# Reshaping an antibody interface with an Lsr2 family protein

The target, an Lsr2 family protein from Micrococcales: MAKQFVEVLTSDFSGAQSDEVDTVQFALDGRAYEIELTPDEHTQLQEALKVYIAKSRKASAQVPAAGAKKSGGGAQRKKELAAMRKFLDLRGYDVPKRGRIKAEWEQEWVNAGKPGLD

The starting antibody Fv: VH: EVQLVESGGGVVQPGRSLRLSCAASGFSLTDHRMHWVRQAPGKGPEWVAVIIGVDAIIHSADSVKGRFTISRDNSFNTLYLQMNSLGPEDTAVYYCARRDFIEYDGDLYAATGFWGQGTLVTVSS VL: QSVLTQPPSVSGAPGQRVTISCTGSSSNFGADKDVHWYQQLPGRAPKLLIFDDDLRFSGVPDRFSGSKSGTSASLAITGLQTEDEAYYYCQSNGKTRKDLVFGGGTKVTVL

Folding the sequences together gives this model.
């Protein structure tokens, strides 16, 4: 009898298990955080922040993304992420639009010779 | 120029089979996710099936699973939909559609941006 | 029954603004499941207008705009023109990012 191990993510907010639970990244005052959320919980987080954004003035500088590299390196990493997501998308993975790409998926891209990066 | 041309539609009796074709030009089918989407008269579109990338990974809607099979022939760059055990509920215009990668302000997005003109399938006694 | 709910019709006079709503669930409208909008002229295939909630596809006039908040999305057409008379569909994903889920459509009538 063959055994199979499947990773099942659990919401850090509610404890709910679902194949739609995903890692969400956000930052507050320059500190980066990651949290596993259901789609409903992700939407709730966005709506909570919208209340404060609606009462805020625009700042001229952008807050760096969680885990962001130095200036200049961000442009190269952005190109790498685009090539990687395209490659993984065409392998049939449900690649998250935002958030981290699994290390094993990134390694697949690297092992294939980093397709789409030239 | 990118084109998708569906063919093979027609009038068939319930319980019969029909195979649709979608001839693609201007791109390789293996570089995209390719969909069949149908639209019954007076209704919104309904997703039928997808075939993905070089490895031809397939997914289908529950409503057609076991009856419809998406496939392709890479040497003729042609997508197919084999439809078995047809019923009146399968009457629709059938489109093939391509998932595109769209670069916008340095970010990469994806959407189903190219559609053929469709082929009509009518299931009638 | 459609998973995404749209009004069956809206109408406006030339030059006016119309909006089309699209209401889904959190499973359709979550953070990683974007809303797209299509225009379908009579006898033609759907044509992509808006992708990723609010980005205009190439060649689409800036009088078309999209937005999404919570489980609701909206397409707005300003400066309504007679050629805008068509059916409009919202689209997201269902159980996975491999399937497509469409609204039932909204007919825009130009008076």
């Amino acid at each position: 009898m063959a055994k199979q191990f499947v990773e099942v993510l659990t919401s850090d907010f509610s404890g709910a298990q679902s194949d739609e639970v995903d890692t969400v990244q956000f930052a507050l005052d320059g500190r980066a955080y990651e949290i596993e959320l259901t789609p409903d919980e992700h939407t709730q987080l966005q709506e909570a922040l919208k209340v404060y954004i609606a009462k805020s003035r625009k700042a001229s500088a952008q807050v760096p993304a969680a885990g962001a590299k130095k200036s200049g390196g961000g442009a190269q990493r952005k190109k790498e992420l685009a090539a990687m997501r395209k490659f993984l998308d065409l392998r049939g993975y449900d690649v998250p639009k935002r958030g981290r790409i699994k290390a094993e998926w990134e390694q697949e891209w690297v092992n294939a010779g980093k397709p789409g990066l030239d | 120029e990118v084109q998708l041309v569906e063919s093979g539609g027609g009038v068939v009796q319930p319980g019969r089979s029909l195979r649709l074709s979608c001839a693609a030009s201007g791109f390789s089918l293996t570089d995209h996710r390719m969909h069949w989407v149908r639209q019954a008269p007076g209704k919104g579109p309904e997703w039928v099936a997808v075939i993905i990338g070089v490895d031809a990974i397939i997914h289908s809607a529950d409503s057609v699973k076991g009856r419809f099979t998406i496939s392709r022939d890479n040497s003729f760059n042609t997508l197919y939909l084999q439809m078995n055990s047809l019923g009146p509920e399968d009457t629709a215009v059938y489109y093939c559609a391509r998932r595109d990668f769209i670069e916008y302000d340095g970010d990469l997005y994806a959407a189903t941006g190219f559609w053929g003109q469709g082929t009509l399938v009518t299931v009638s006694s | 029954q459609s998973v995404l709910t749209q009004p069956p019709s809206v109408s406006g006079a030339p030059g006016q603004r119309v909006t089309i709503s699209c209401t889904g669930s959190s499973s359709n409208f979550g953070a990683d499941k974007d809303v797209h909008w299509y225009q379908q002229l009579p006898g033609r295939a759907p044509k992509l207008l808006i992708f990723d909630d609010d980005l205009r596809f190439s060649g689409v006039p800036d009088r078309f705009s999209g937005s999404k908040s919570g489980t609701s999305a909206s397409l707005a057409i300003t400066g309504l023109q007679t050629e805008d008379e068509a059916y409009y569909y919202c689209q997201s994903n269902g159980k996975t990012r491999k399937d497509l889920v469409f609204g039932g459509g909204t007919k825009v009538t130009v008076l």

The site spans a target helix and the loop that follows it. The heavy chain pairs two arginines with target Asp89 and covers target Leu90, while light Asp34 and Asp52 meet target Lys97. Antibody residues are labelled heavy or light and numbered sequentially along each chain. All structures and binding changes here are computed, not measured.

## Light Ser26His, Ser27His and Asp32Tyr

My prediction is that these three CDR-L1 swaps leave binding about unchanged. Light Ser26 rests against target Asp40 and light Asp32 against target Pro96, whereas none of the replacements finds a lasting partner. Those contacts seem dispensable, and the starting Fv remains the working design.

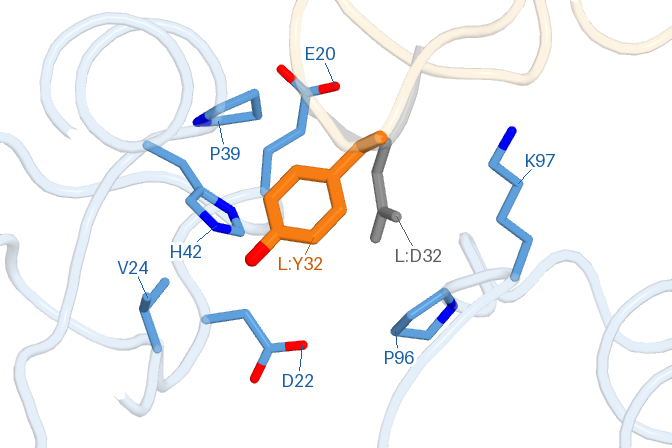
Light Asp32Tyr near target Pro96 and Lys97, with the old side chain gray, the new one orange and target residues blue. Dashes in these pictures mark polar contacts in a single prediction; the text follows the consensus of the predictions, so the two can differ.

## Heavy Asp107Phe and Tyr109Thr, light Asp52His

With these swaps in CDR-H3 and CDR-L2, the antibody is expected to bind worse, and the mutant is dropped. It removes two salt bridges, heavy Asp107 to target Lys78 and light Asp52 to target Lys97, plus the heavy Tyr109 ring lying against the latter lysine. The mutant cannot be placed reliably, so which loss matters is uncertain.

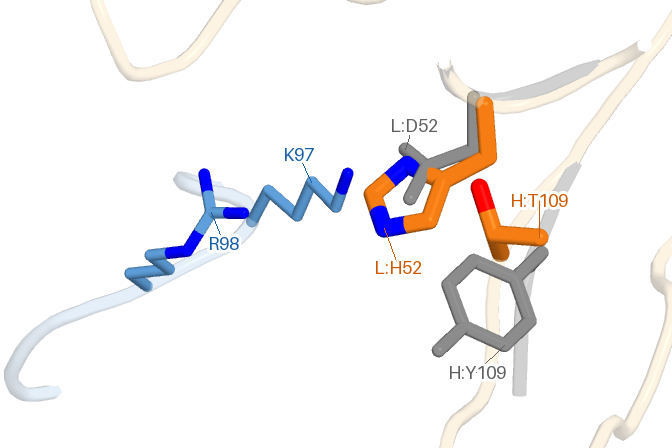
Light Asp52His and heavy Tyr109Thr, overlaid on the earlier pose, near target Lys97 and Arg98.

## Heavy Arg33Lys, light Thr96Ser

In short, heavy Arg33Lys with light Thr96Ser brings no predicted change. In CDR-H1, lysine preserves the salt bridge to target Asp89 but lacks arginine's hydrogen bonds to the backbone of target Asp89 and Tyr93, so charge may be the main requirement. Light position 96 only grazes target Asp94 either way. Neither swap is kept.

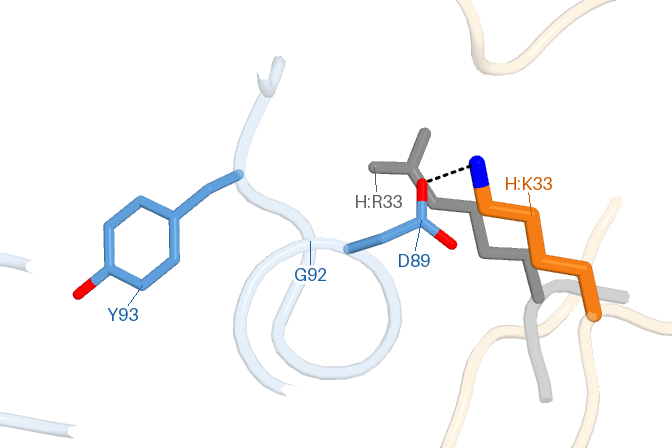
Heavy Arg33Lys beside target Asp89, Gly92 and Tyr93.

## Heavy Gly53Ser, light Lys98Arg

I expect heavy Gly53Ser with light Lys98Arg to weaken binding, so the working design stands. Light Lys98, in CDR-L3, pairs with target Asp94 and hydrogen-bonds to the target Gly92 backbone, while heavy Gly53 skims target Leu90. Either larger replacement might fit poorly, but no trustworthy pose is available to check.

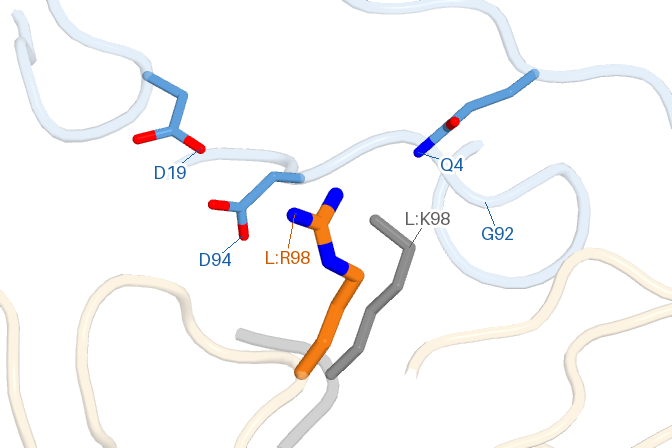
Light Lys98Arg near target Gly92 and Asp94.

## Heavy Asp31Gln and Asp107Leu

With heavy Asp31Gln and Asp107Leu in place, modelled binding stays about the same. Heavy position 107 trades its salt bridge with target Lys78 for packing against target Arg98. The antibody shifts, and light Lys98 loses its bridge to target Asp94, so gains and losses may cancel. Heavy position 31 remains marginal, and neither swap is retained.

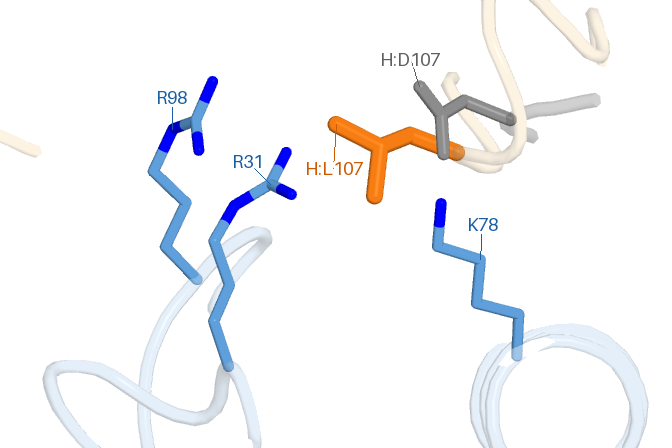
Heavy Asp107Leu with target Arg31, Lys78 and Arg98.

## Heavy Asp107Ile, light Arg97Lys

The prediction for heavy Asp107Ile with light Arg97Lys is better binding, and both enter the working design. Like leucine, isoleucine lies against target Arg98, whose hydrocarbon stem offers nonpolar surface. The antibody moves and light Lys98 again loses its salt bridge, but now light position 97 leaves target Asp22 to pair with target Asp94. That replacement bridge may help, although neither swap is tested alone.

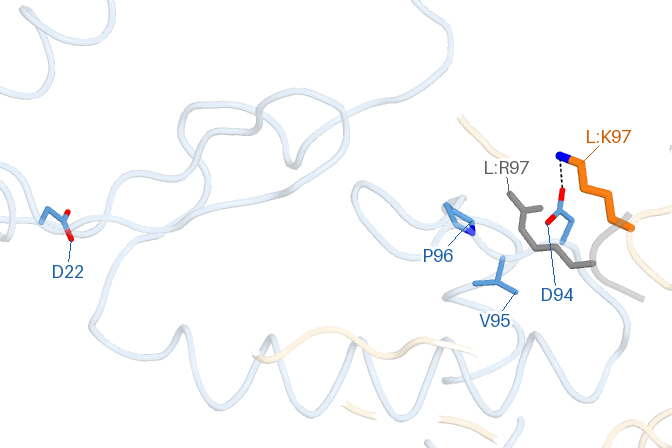
Light Arg97Lys with target Asp22, Asp94 and Val95.

## Heavy Asp31Ser and Tyr109Arg

My expectation is that heavy Asp31Ser with Tyr109Arg leaves binding much as it is. The serine still just brushes target Leu90. The arginine keeps tyrosine's packing against target Lys97, and its charge seems tolerated despite sitting near target Lys97 and Arg98. The working design is unchanged.

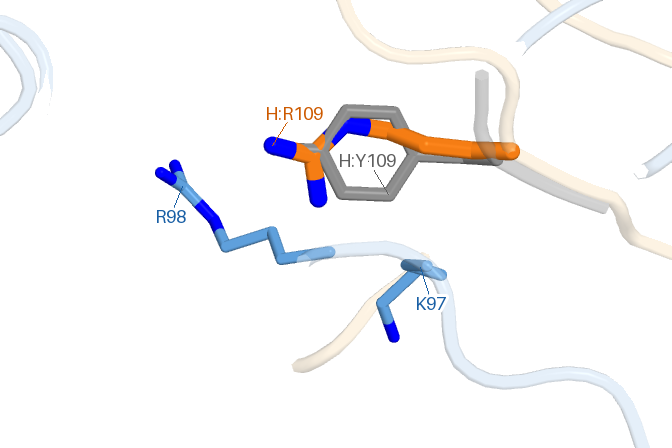
Heavy Tyr109Arg near target Lys97 and Arg98, with the earlier antibody overlaid on the new pose.

## Heavy Arg99Asn and Ile107Tyr

Carrying these two CDR-H3 swaps, the antibody is predicted to bind worse, and both are discarded. Short, neutral asparagine cannot replace the salt bridge from heavy Arg99 to target Asp89, and heavy Arg33 loses its hydrogen bonds to the target backbone as the pose changes. Heavy Tyr107 still meets target Arg98, and its loop gains helix contacts, making disruption around target Asp89 the likelier cause.

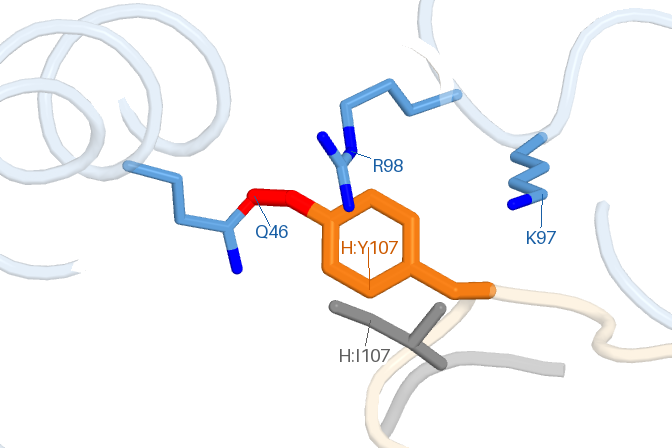
Heavy Ile107Tyr in an overlay with target Gln46, Lys97 and Arg98.

## Heavy Phe101Tyr and Thr112Val

In brief, heavy Phe101Tyr with Thr112Val improves predicted binding, and both are carried forward. The CDR-H3 ring stays against target Lys86 and Asp89, reaches target Leu90 and adds a hydrogen bond to target Asp89. Heavy Ile107 and Leu108 gain packing as the antibody resettles, though light Lys97 loses its salt bridge. Tyrosine's hydroxyl is a plausible explanation, but heavy position 112, which makes no persistent contact, could act indirectly.

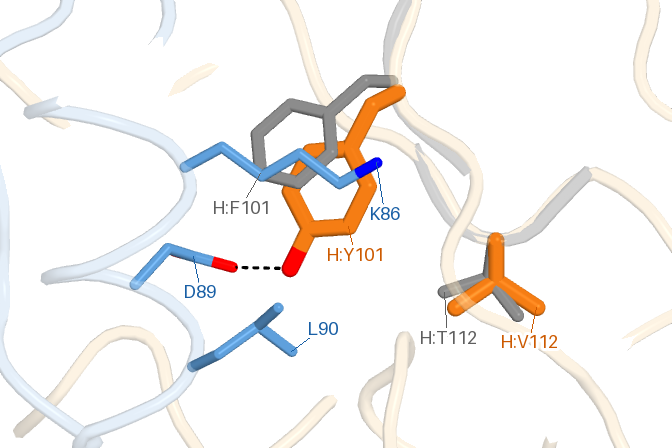
Heavy Phe101Tyr and Thr112Val in an overlay with target Lys86, Asp89 and Leu90.

## Heavy Val54Pro, light Phe57Pro and Asp99Glu

I predict that these three swaps strengthen binding, and all join the working design. Their own contacts explain little: none of the old residues holds the target, and only heavy Pro54, in CDR-H2, now brushes it, at target Leu90. Elsewhere, heavy Tyr101 leaves target Leu90, and heavy Leu108 gains a main-chain hydrogen bond with the target Lys97 backbone. Proline restricts backbone motion, so loop shape may contribute.

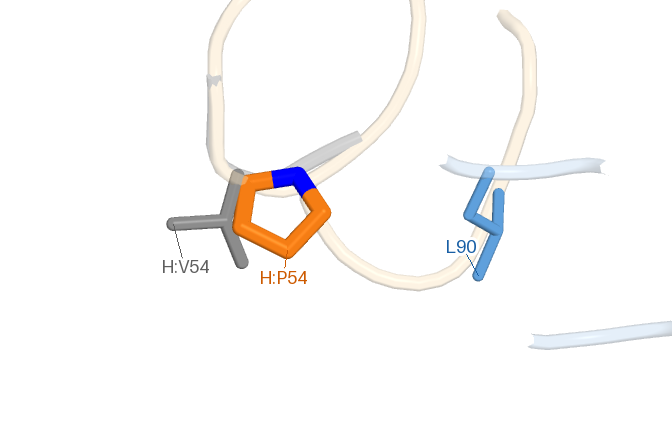
Heavy Val54Pro in an overlay beside target Leu90.

## Heavy Tyr101Phe and Ile107Leu

With heavy Tyr101Phe and Ile107Leu in place, computed binding is worse, and the mutant is set aside. Phenylalanine regains target Leu90 but cannot hydrogen-bond to target Asp89. Heavy position 107 leaves target Lys97 and Arg98 for target Arg31, and heavy Leu108 loses its main-chain bond. Either conservative swap could be responsible.

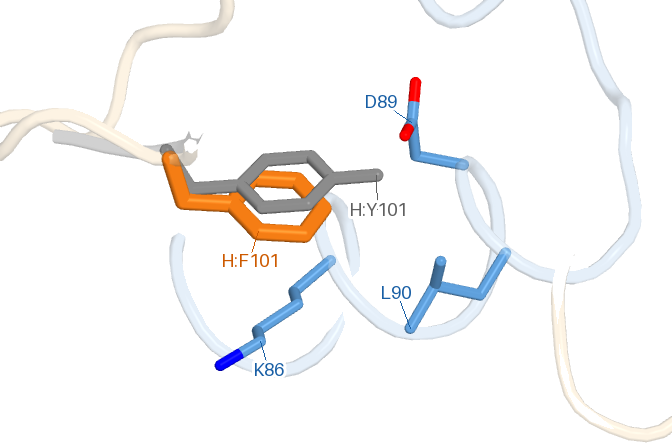
Heavy Tyr101Phe in an overlay with target Lys86, Asp89 and Leu90.

## Heavy Ile52Phe and Leu108Asp, light Asp34Trp

The prediction for this trio is far worse binding, so none is kept. Light Trp34 replaces a salt bridge to target Lys97 with packing alone. Heavy Asp108 pairs with target Arg85 but gives up leucine's contact with target Lys86 and its main-chain bond to target Lys97. Heavy Phe52 still covers target Leu90 and Gly92, while the altered pose brings light Asp32 near the like-charged target Asp94. A loosened hold on target Lys97 probably contributes.

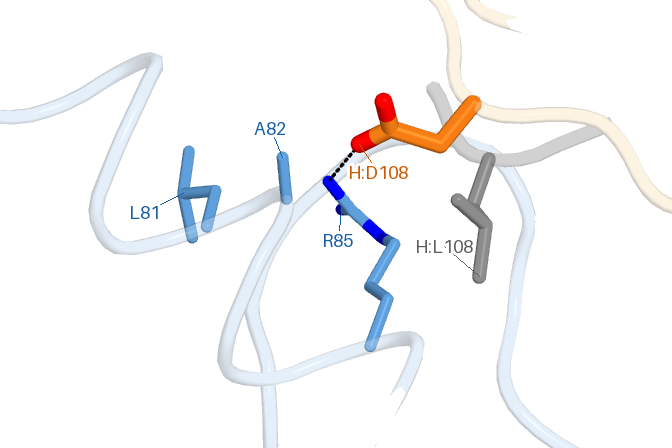
Heavy Leu108Asp in an overlay with target Leu81, Ala82 and Arg85.

## Heavy Tyr109Thr, light Lys97Glu

I expect heavy Tyr109Thr with light Lys97Glu to make little difference to binding. Threonine still lies against target Lys97. Light Glu97 loses a hydrogen bond to target Val95 and sits near the acidic target Asp89 and Asp94, yet keeps its packing and backbone hydrogen bond with the latter. Those charge-independent contacts may explain the tolerance. The working design stands.

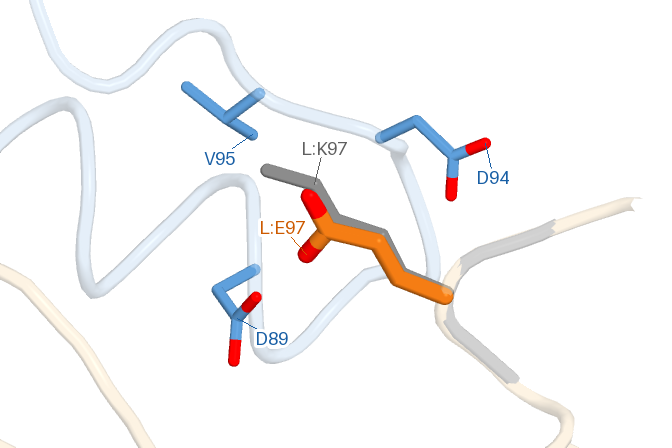
Light Lys97Glu in an overlay with target Asp89, Asp94 and Val95.

## Heavy His32Phe and Gly106Trp

With heavy His32Phe and Gly106Trp, the antibody is predicted to bind about as well as before, and neither is adopted. Heavy position 32 still only skims target Leu90. Tryptophan exchanges glycine's backbone hydrogen bond to target Arg85 for packing against target Lys78 and Lys79, while heavy Asp105 loses its bridge to target Lys78. The trade appears even.

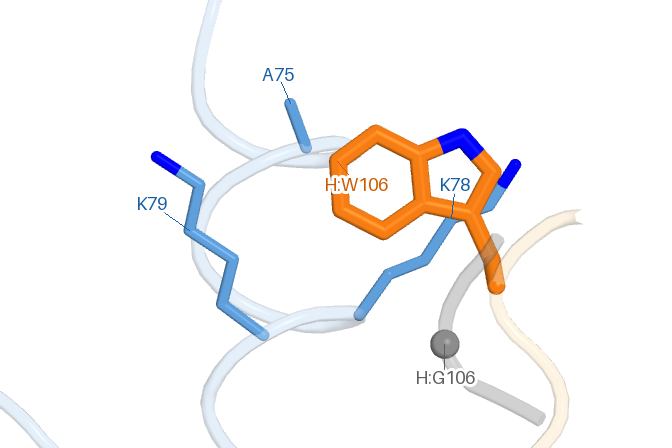
Heavy Gly106Trp in an overlay with target Ala75, Lys78 and Lys79.

## The resulting design

The best design overall: VH: EVQLVESGGGVVQPGRSLRLSCAASGFSLTDHRMHWVRQAPGKGPEWVAVIIGPDAIIHSADSVKGRFTISRDNSFNTLYLQMNSLGPEDTAVYYCARRDYIEYDGILYAAVGFWGQGTLVTVSS VL: QSVLTQPPSVSGAPGQRVTISCTGSSSNFGADKDVHWYQQLPGRAPKLLIFDDDLRPSGVPDRFSGSKSGTSASLAITGLQTEDEAYYYCQSNGKTKKELVFGGGTKVTVL

It carries heavy Val54Pro, Phe101Tyr, Asp107Ile and Thr112Val with light Phe57Pro, Arg97Lys and Asp99Glu. Its predicted binding is far better than the starting Fv's, with moderate confidence in the modelled interface.

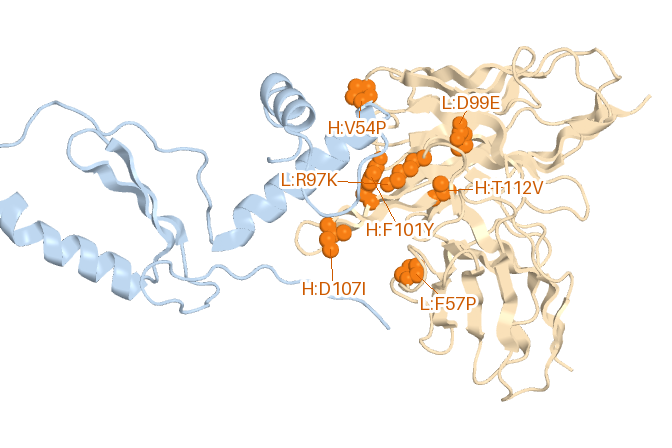
The whole final complex, with the target pale blue, the antibody pale orange and changed side chains as orange spheres.

## What this target wants

The predictions favor a binder built around two target charges. Target Asp89 takes positive partners at heavy 33 and 99 and a tyrosine hydrogen bond from heavy 101. Target Lys97 takes aspartates at light 34 and 52 and a main-chain bond with heavy Leu108. Around them, heavy Ile107 and Leu108 supply nonpolar packing against basic side chains, heavy Ile52 and Ile57 cover target Leu90 to Gly92, and lysines at light 97 and 98 hold the target loop.

Heavy positions 31 and 109 appear tolerant. Avoid combinations that strip partners from target Asp89 or Lys97, and be cautious about enlarging heavy Gly53 and light Lys98 together. Because every mutant combines swaps, these preferences for individual positions remain inferences.